User: The target is primosomal replication protein N from Burkholderiales: MNHVLLSAKIIERKALRYTPAGLPALDLVLEHESEVTEAQQTRKVKLELRALALGDIANRLNRQDTGVPIGITGFLGAPRNGRGVLLHITELNDIV

The starting binder is an antibody Fv: VH: QVQLQQSGPRLVRPSQTLSLTCAISGDSVSSSFSAWSWIRQSPSRGLEWLGRTVYNSKFHNDYAVSVKSRITVNPDTSRNQFTLQLNSVTPEDTALYYCARHKVLDSRTKEKKYYWGQGTLVTVSS VL: QSALTQPASVSGSPGQSITISCTGTSSNIGGYDEISWYQQHPDKAPKVLLYEVSKRRSGVSSRFSGSKSGNTASLTISGLQAEDQADYHCSSANDGDRWVFGGGTKLTVL

Folding the sequences together gives this model.
């Protein structure tokens, strides 16, 4: 199972590009803030996360306002160079 | 079922414009998530990708750096074709030119839909 | 000046297995799975054999297989037959959203 549900804001968006096979591709940086319970303690979470969208969802995210909270669904992968994580966005959610 | 039929002159003089046409049957040049490309092949350079057009609400083009200043790929939805224009040709542009379609495989099929035209040998000489 | 390096030629006898290498960098072979192999007989357009490293196009014999390790992709032909004599090309996606090609390998069946 590799499934991420996240509330975030777009804080950086590169220009829409096209893969060699013609898919729209969009590179993003997301900012997430929340409070979670861990071991019965409240913890504040703030992070930046690189993300990628391919296909129709790239077109939707290209039209999305930056700085506005959005709900996203996706999965985590490795970047091409193998360092850190990359969030692959597959859906936008209205619940945020 | 996609077929690509190429046409255009086989001899071009130096400094002129090389112009080739690729007619499409079995699909539309404006179909989503397809790259309509030109590729050439010569003994000295092998296969060389030149550029493409992709439809996503409008046509978006991208070109190889080596020819970027001289190349245009022109889609034509009414004729369902796309053309290559390469300006200011030299004998080094002598090659076998192919048009091609690249598409990401959808979940219903087992393979990528890659189609190539028959090739057009273009000679650039005086 | 090919972006991907292939041996200029390989040879084998009928029934043998041979492997053709295609070496690039982390900016192409190492970072991408959009890697294809093409067979080209004289005076013919290239025909796709494999795509996405190892997936065979419909109608391609299971004698053709592909793999990738690090920055090198490999095409293996088992049970070599006379009709396999052709040029073989590899391609990869790259960081610039382009296709790059190898220089080609001439396979001779002895």
């Amino acid at each position: 199972m590799n499934h991420v549900l996240l509330s975030a804001k777009i804080i950086e968006r590169k220009a829409l590009r096209y893969t060699p096979a013609g898919l729209p591709a969009l590179d993003l940086v997301l900012e997430h803030e929340s409070e979670v319970t861990e071991a019965q303690q409240t913890r504040k979470v703030k992070l930046e996360l690189r993300a990628l969208a391919l296909g129709d969802i790239a077109n939707r995210l290209n039209r999305q306002d930056t700085g506005v909270p959005i709900g996203i669904t996706g999965f985590l992968g490795a970047p091409r160079n193998g360092r850190g994580v990359l969030l692959h966005i597959t859906e936008l959610n209205d619940i945020v | 079922q996609v077929q690509l039929q190429q046409s255009g002159p086989r001899l071009v003089r130096p400094s002129q414009t090389l112009s080739l046409t690729c007619a499409i049957s079995g699909d539309s040049v404006s179909s989503s998530f397809s790259a309509w490309s030109w590729i050439r092949q010569s003994p000295s350079r092998g296969l060389e990708w030149l550029g493409r057009t992709v439809y996503n609400s409008k046509f978006h083009n991208d070109y190889a750096v080596s020819v970027k200043s001289r190349i245009t790929v022109n889609p034509d939805t009414s004729r369902n074709q796309f053309t290559l224009q390469l300006n200011s040709v030299t004998p080094e542009d002598t090659a076998l030119y192919y048009c091609a379609r690249h598409k990401v495989l959808d979940s219903r099929t087992k393979e990528k839909k890659y189609y190539w035209g028959q090739g057009t040998l273009v000679t650039v000489s005086s | 000046q090919s972006a991907l390096t292939q041996p200029a030629s390989v040879s084998g006898s009928p029934g043998q297995s041979i492997t053709i290498s295609c070496t690039g960098t982390s900016s192409n072979i190492g970072g991408y799975d959009e890697i294809s192999w093409y067979q080209q007989h004289p005076d013919k357009a290239p025909k796709v054999l494999l795509y996405e490293v190892s997936k065979r196009r419909s109608g391609v014999s299971s004698r053709f297989s592909g793999s990738k390790s690090g920055n090198t992709a490999s095409l293996t032909i088992s049970g070599l037959q006379a009709e396999d004599q052709a040029d073989y090309h590899c391609s990869s996606a790259n960081d610039g959203d382009r296709w790059v090609f190898g220089g080609g390998t001439k396979l001779t069946v002895l």

Where do they meet?

Advisor: The site centers on target residues R17 to P24, with G55, D56, N59 and R80 alongside. Binder residues are marked heavy or light and numbered sequentially along each chain. Heavy V54, N56 and H60 surround target Y18, while heavy F33 lies against target L23, P24, G55 and D56. Light A93 and W99 meet target P20, and light D97 forms a salt bridge with target R17. All structures and effects here come from comparing computed models, not from measurement.

User: What do heavy F59W, heavy H60Y and light G31A do together?

Advisor: They are predicted to destabilize the complex greatly. Originally, heavy H60 hydrogen-bonds to target Y18, heavy F59 has no steady contact, and light G31 grazes target R80. All three grow, but the mutant has no reliable pose, so the cause is unresolved.

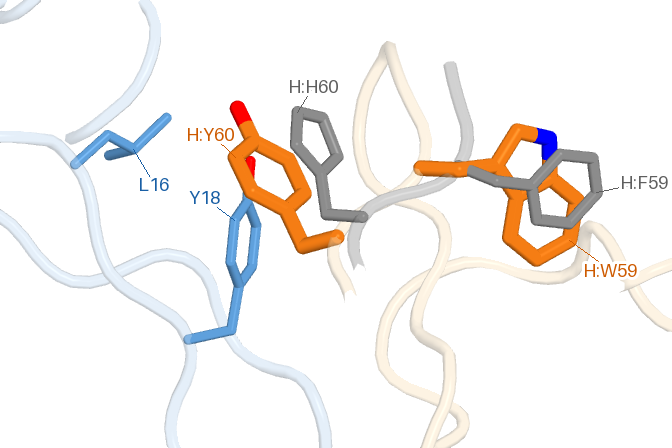
Heavy H60Y and F59W are overlaid on the earlier pose near target L16 and Y18, with old side chains gray, new ones orange and target residues blue. The close-ups each come from a single predicted structure, whose polar contacts are dashed; the text counts only contacts that most of the models share.

User: What about heavy F33Y, heavy N56V and light Y32W?

Advisor: This mutant underperforms badly in silico and cannot be placed with confidence. Valine cannot make the hydrogen bonds from heavy N56 to target Y18 and N59, and tryptophan may disturb the one from light Y32 to target R80. No substitution can be blamed individually.

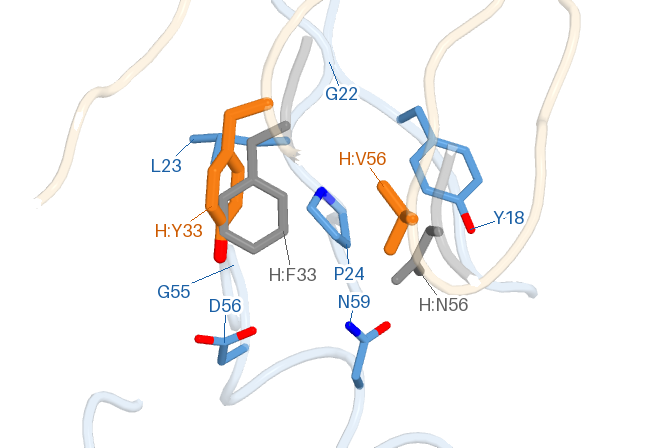
Heavy F33Y and N56V are overlaid on the earlier pose near target Y18, D56 and N59.

User: And heavy H60Y alone?

Advisor: The predicted effect is strongly negative. Histidine rests against target Y18 and bonds to it, whereas tyrosine yields no dependable pose, perhaps because the larger ring does not fit. This substitution could suffice to explain the first mutant.

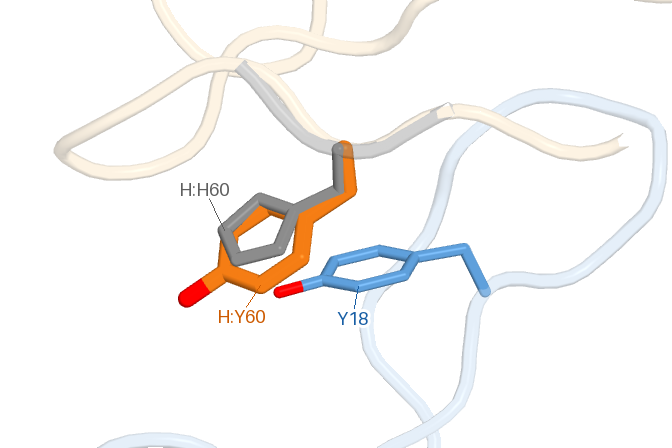
Heavy H60Y is overlaid on the earlier pose beside target Y18.

User: How do heavy F33Y, H60V and K103G fare?

Advisor: They are predicted to stabilize the complex, and this mutant becomes the incumbent, the design that further substitutions build on. Heavy Y33 keeps the ring's packing and adds hydrogen bonds to target D56 and N59. Heavy V60 still touches target Y18, without a hydrogen bond, and heavy G103 only brushes target A21, as lysine did. At target P20, heavy H102 gains contact while light W99 loses it. The credit belongs to the combination.

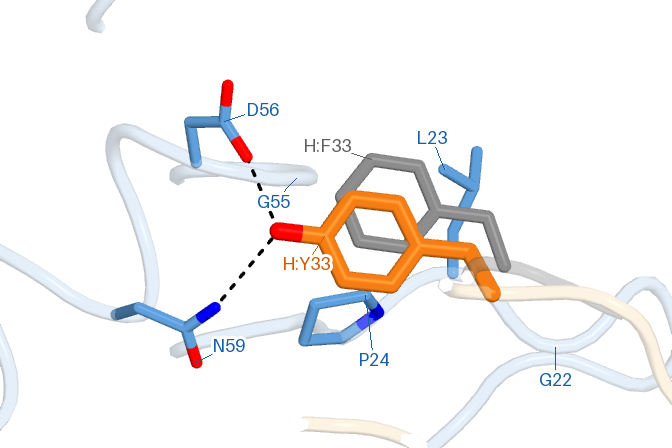
Heavy F33Y is shown with target L23, P24, D56 and N59.

User: What does light G31Y do?

Advisor: The mutant is predicted to bind far more weakly. Glycine skims target R80 and N81, and with tyrosine no trustworthy pose emerges. This loop may lack room for a ring or need glycine's backbone freedom.

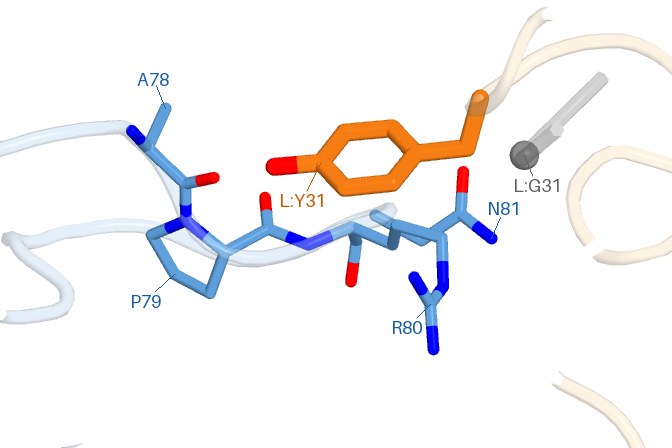
Light G31Y is overlaid on the earlier pose near target R80 and N81.

User: And heavy Y33D?

Advisor: It is predicted to destabilize the complex severely, leaving the pose uncertain. Aspartate removes the ring that covers target L23 and P24, and it would put a negative charge near target D56. Both plausibly contribute.

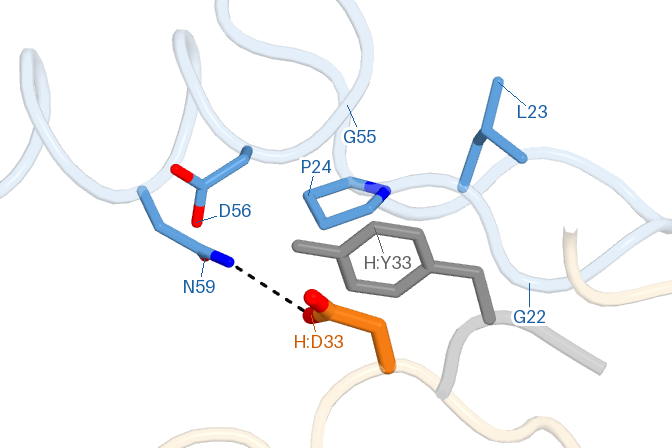
Heavy Y33D appears with target L23, P24 and D56.

User: What happens with heavy S34I?

Advisor: It outperforms the incumbent in silico and is carried forward. Serine hardly reaches target A21, and isoleucine only grazes target A21 and G22. However, neighboring heavy A35 gains a backbone-to-backbone hydrogen bond with target A21, suggesting that the substitution helps by positioning CDR-H1.

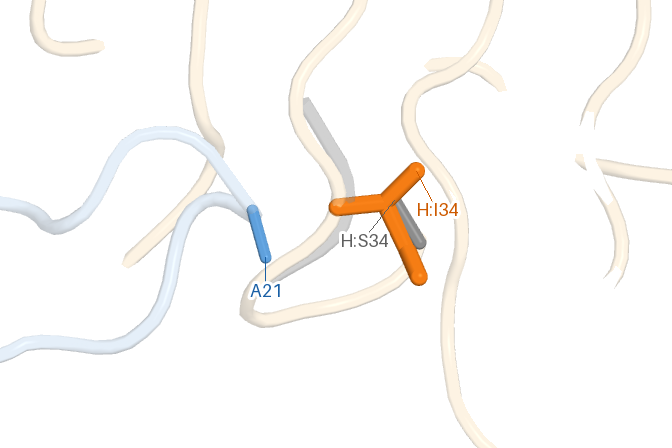
Heavy S34I is shown beside target A21.

User: How about heavy H102L?

Advisor: The predicted effect is positive, making this the new incumbent. Histidine packs against target P20 and A21, whereas leucine just brushes A21. Meanwhile, light W99 regains its packing and backbone hydrogen bond at target P20, and heavy R52 loses its bond to the target Y18 backbone. Leucine may let its neighbors settle better, though this exchange does not clearly explain the gain.

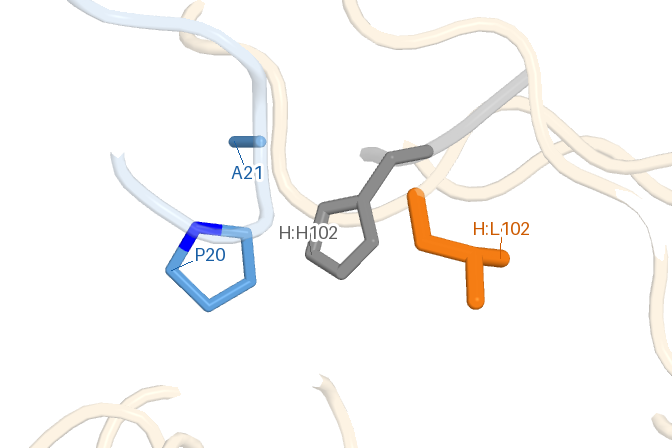
Heavy H102L is shown with target P20 and A21.

User: What about heavy Y33R, heavy I34V and light G31P?

Advisor: This mutant underperforms by a wide margin in silico, with no credible pose. Arginine replaces a well-packed ring, while the other two positions have only marginal target contact. Proline could also distort CDR-L1, but these effects cannot be separated.

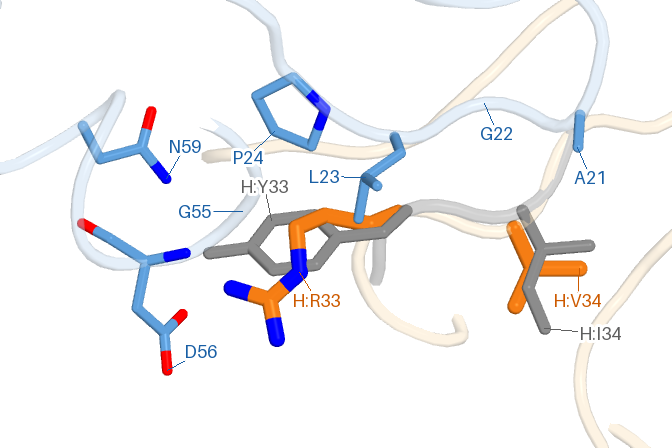
Heavy Y33R and I34V are overlaid on the earlier pose near target A21, P24 and D56.

User: And heavy Y33F?

Advisor: The predicted effect is neutral, so tyrosine stays. Phenylalanine gives up the hydrogen bonds to target D56 and N59 but still covers target L23, P24, G55 and D56. The ring therefore seems to matter more than its hydroxyl, whose bonds may merely replace bonds to water.

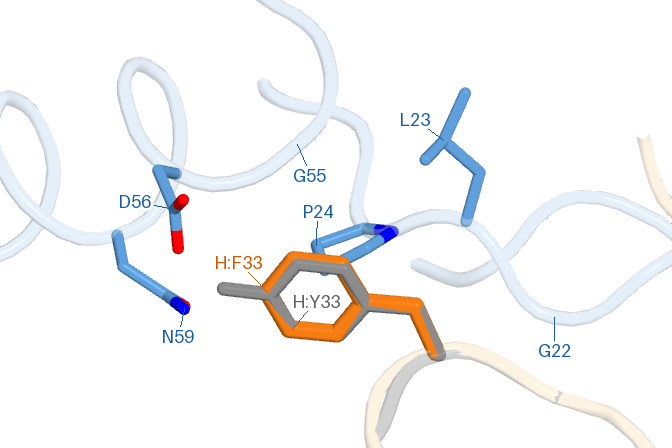
Heavy Y33F appears with target L23, P24, D56 and N59.

User: What does heavy N56L do?

Advisor: The mutant is predicted to bind much more weakly. Leucine is close to asparagine in size and still touches target Y18, but it cannot hydrogen-bond to target Y18 or N59. That points to the polar amide as the useful feature.

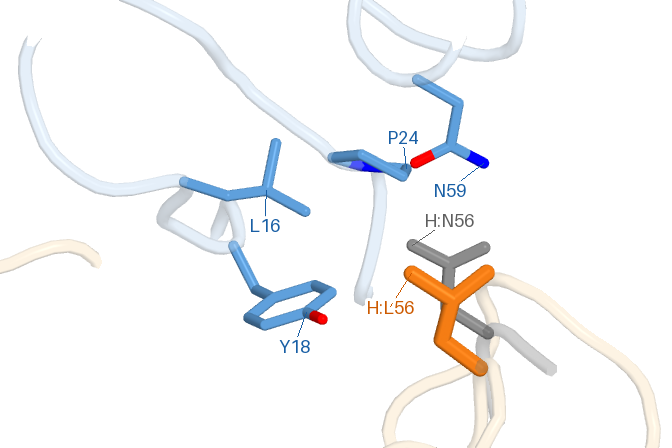
Heavy N56L is shown with target Y18 and N59.

User: And heavy N56Q?

Advisor: The predicted effect is negative, though less so than with leucine. Glutamine keeps the packing against target Y18 and the bond to target N59, but loses the bond to Y18. Its extra methylene probably misplaces the amide. A salt bridge gained between light D95 and target R80, and contact between light W99 and target A21, do not compensate.

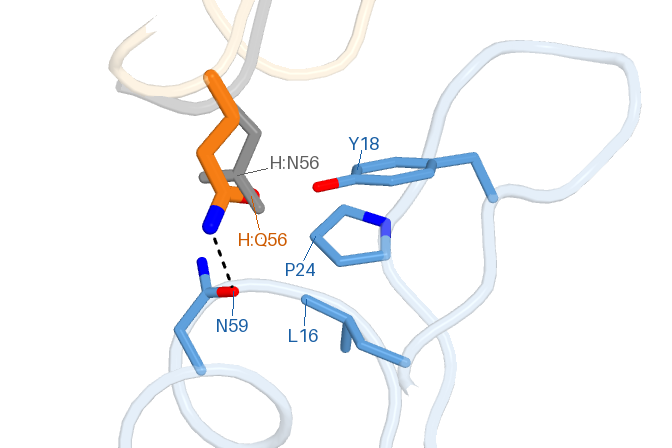
Heavy N56Q appears beside target Y18 and N59.

User: How does light A93M fare?

Advisor: It ties with the incumbent in silico and is not kept. Methionine meets target P20 as alanine does. Light D95 gains a salt bridge with target R80 while light W99 loses its bond to the target P20 backbone, changes that may offset each other.

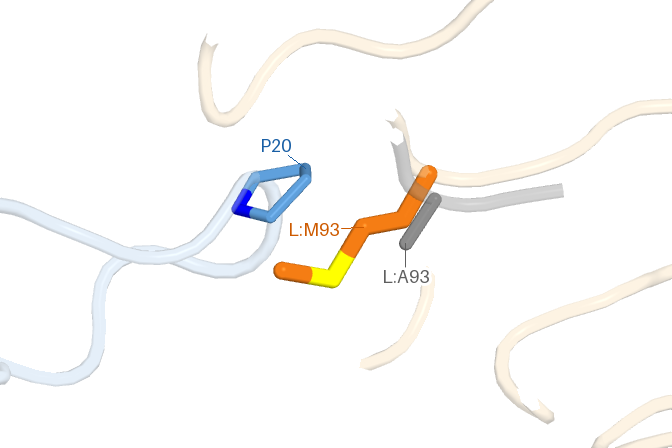
Light A93M is shown beside target P20.

User: What about light W99L?

Advisor: Predicted binding is about the same, and tryptophan stays. Leucine preserves the packing against target P20 without the backbone hydrogen bond, and light D97 loses contact with target T19. A nonpolar surface against the proline appears to be enough.

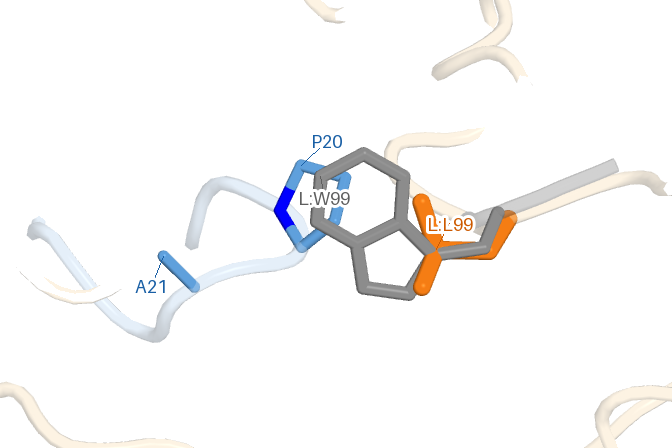
Light W99L appears with target P20 and A21.

User: And heavy V60H?

Advisor: The predicted stability hardly changes, so valine remains. Histidine restores the hydrogen bond to target Y18, and heavy V104 gains contact with target A21, without net benefit. This suggests that valine was not the main source of the earlier triple mutant's gain, although the background has since changed.

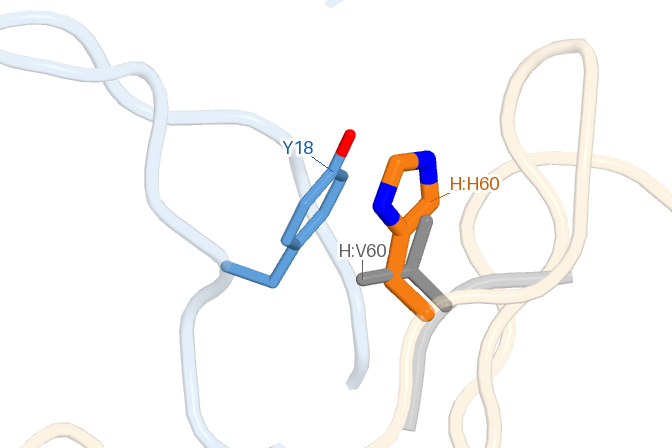
Heavy V60H is shown beside target Y18.

User: What do heavy Y33L, I34L and V54M do?

Advisor: They are predicted to destabilize the complex greatly, and no pose is convincing. Heavy position 33 loses its flat ring, and a longer side chain replaces heavy V54 against target Y18 and G22. Hydrophobicity alone seems insufficient, but the responsible substitution is unknown.

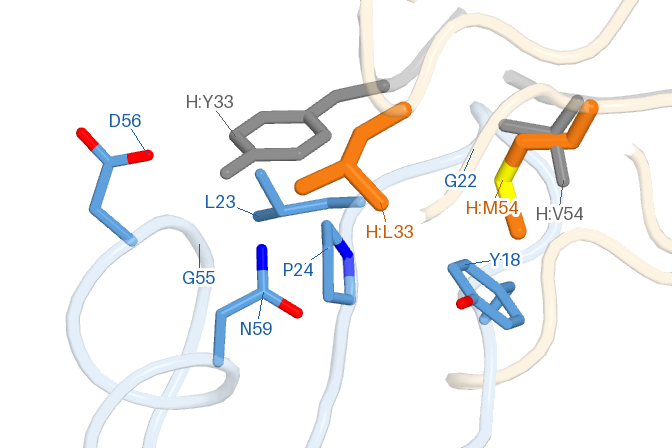
Heavy Y33L and V54M are overlaid on the earlier pose near target Y18, G22 and P24.

User: How about heavy Y33F, I34A and V60H?

Advisor: This mutant roughly matches the incumbent in silico and does not replace it. Heavy F33 keeps the packing without the hydrogen bonds, heavy H60 bonds to target Y18, and heavy A34 grazes target A21 and G22 as isoleucine does. Heavy V104 and light W99 also pick up target A21. In this combination, isoleucine's bulk seems dispensable.

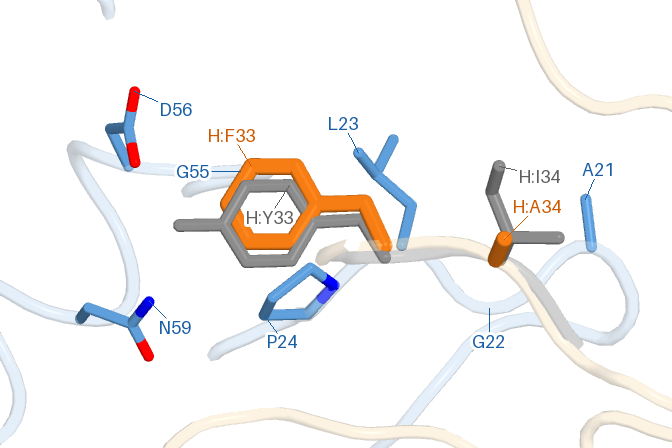
Heavy Y33F and I34A appear with target A21, G22, P24 and D56.

User: What happens with heavy G103I?

Advisor: It underperforms in silico, so glycine stays. Isoleucine turns a glancing contact with target A21 into real packing, but light A93 loses its contact with target P20. Bulk here may shift the neighboring loops at a net cost.

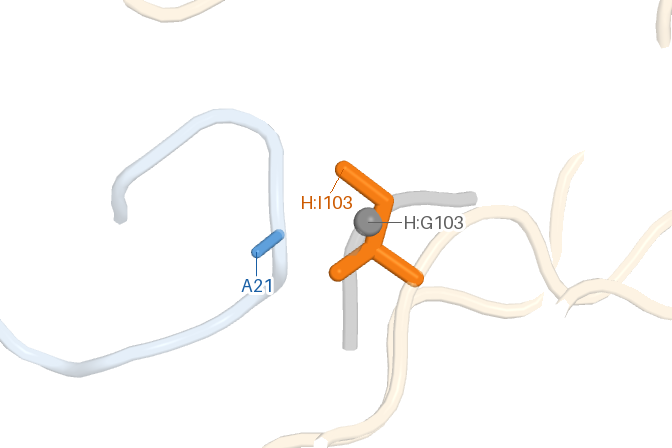
Heavy G103I is shown beside target A21.

User: Which design is best overall?

Advisor: The incumbent, carrying heavy F33Y, S34I, H60V, H102L and K103G with an unchanged light chain, is predicted to bind far more tightly than the start. Its sequence is: VH: QVQLQQSGPRLVRPSQTLSLTCAISGDSVSSSYIAWSWIRQSPSRGLEWLGRTVYNSKFVNDYAVSVKSRITVNPDTSRNQFTLQLNSVTPEDTALYYCARLGVLDSRTKEKKYYWGQGTLVTVSS VL: QSALTQPASVSGSPGQSITISCTGTSSNIGGYDEISWYQQHPDKAPKVLLYEVSKRRSGVSSRFSGSKSGNTASLTISGLQAEDQADYHCSSANDGDRWVFGGGTKLTVL

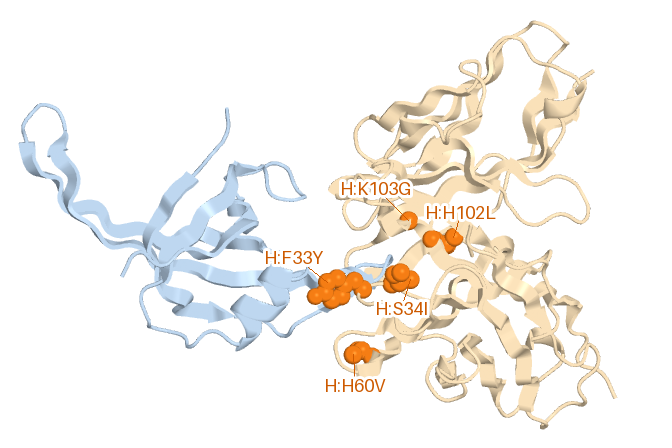
The whole final complex shows the target in pale blue and the binder in pale orange, with side chains that differ from the start as orange spheres.

User: What does this target want from a binder?

Advisor: The predictions favor an aromatic ring, tyrosine or phenylalanine, at heavy 33 against target L23, P24, G55 and D56, and asparagine at heavy 56 to bond with both target Y18 and N59. Heavy 60 can meet target Y18 with valine or histidine. Around target P20 and A21, they favor isoleucine over serine at heavy 34, leucine over histidine at heavy 102 and glycine over isoleucine at heavy 103, while light 93 and 99 tolerate the nonpolar alternatives tried. Heavy A35 and V54 and light Y32 and D97 also form the modelled interface, but none is varied alone.

The predictions argue against aspartate at heavy 33, leucine or glutamine at heavy 56, and tyrosine at heavy 60 or light 31, where glycine is the safest choice.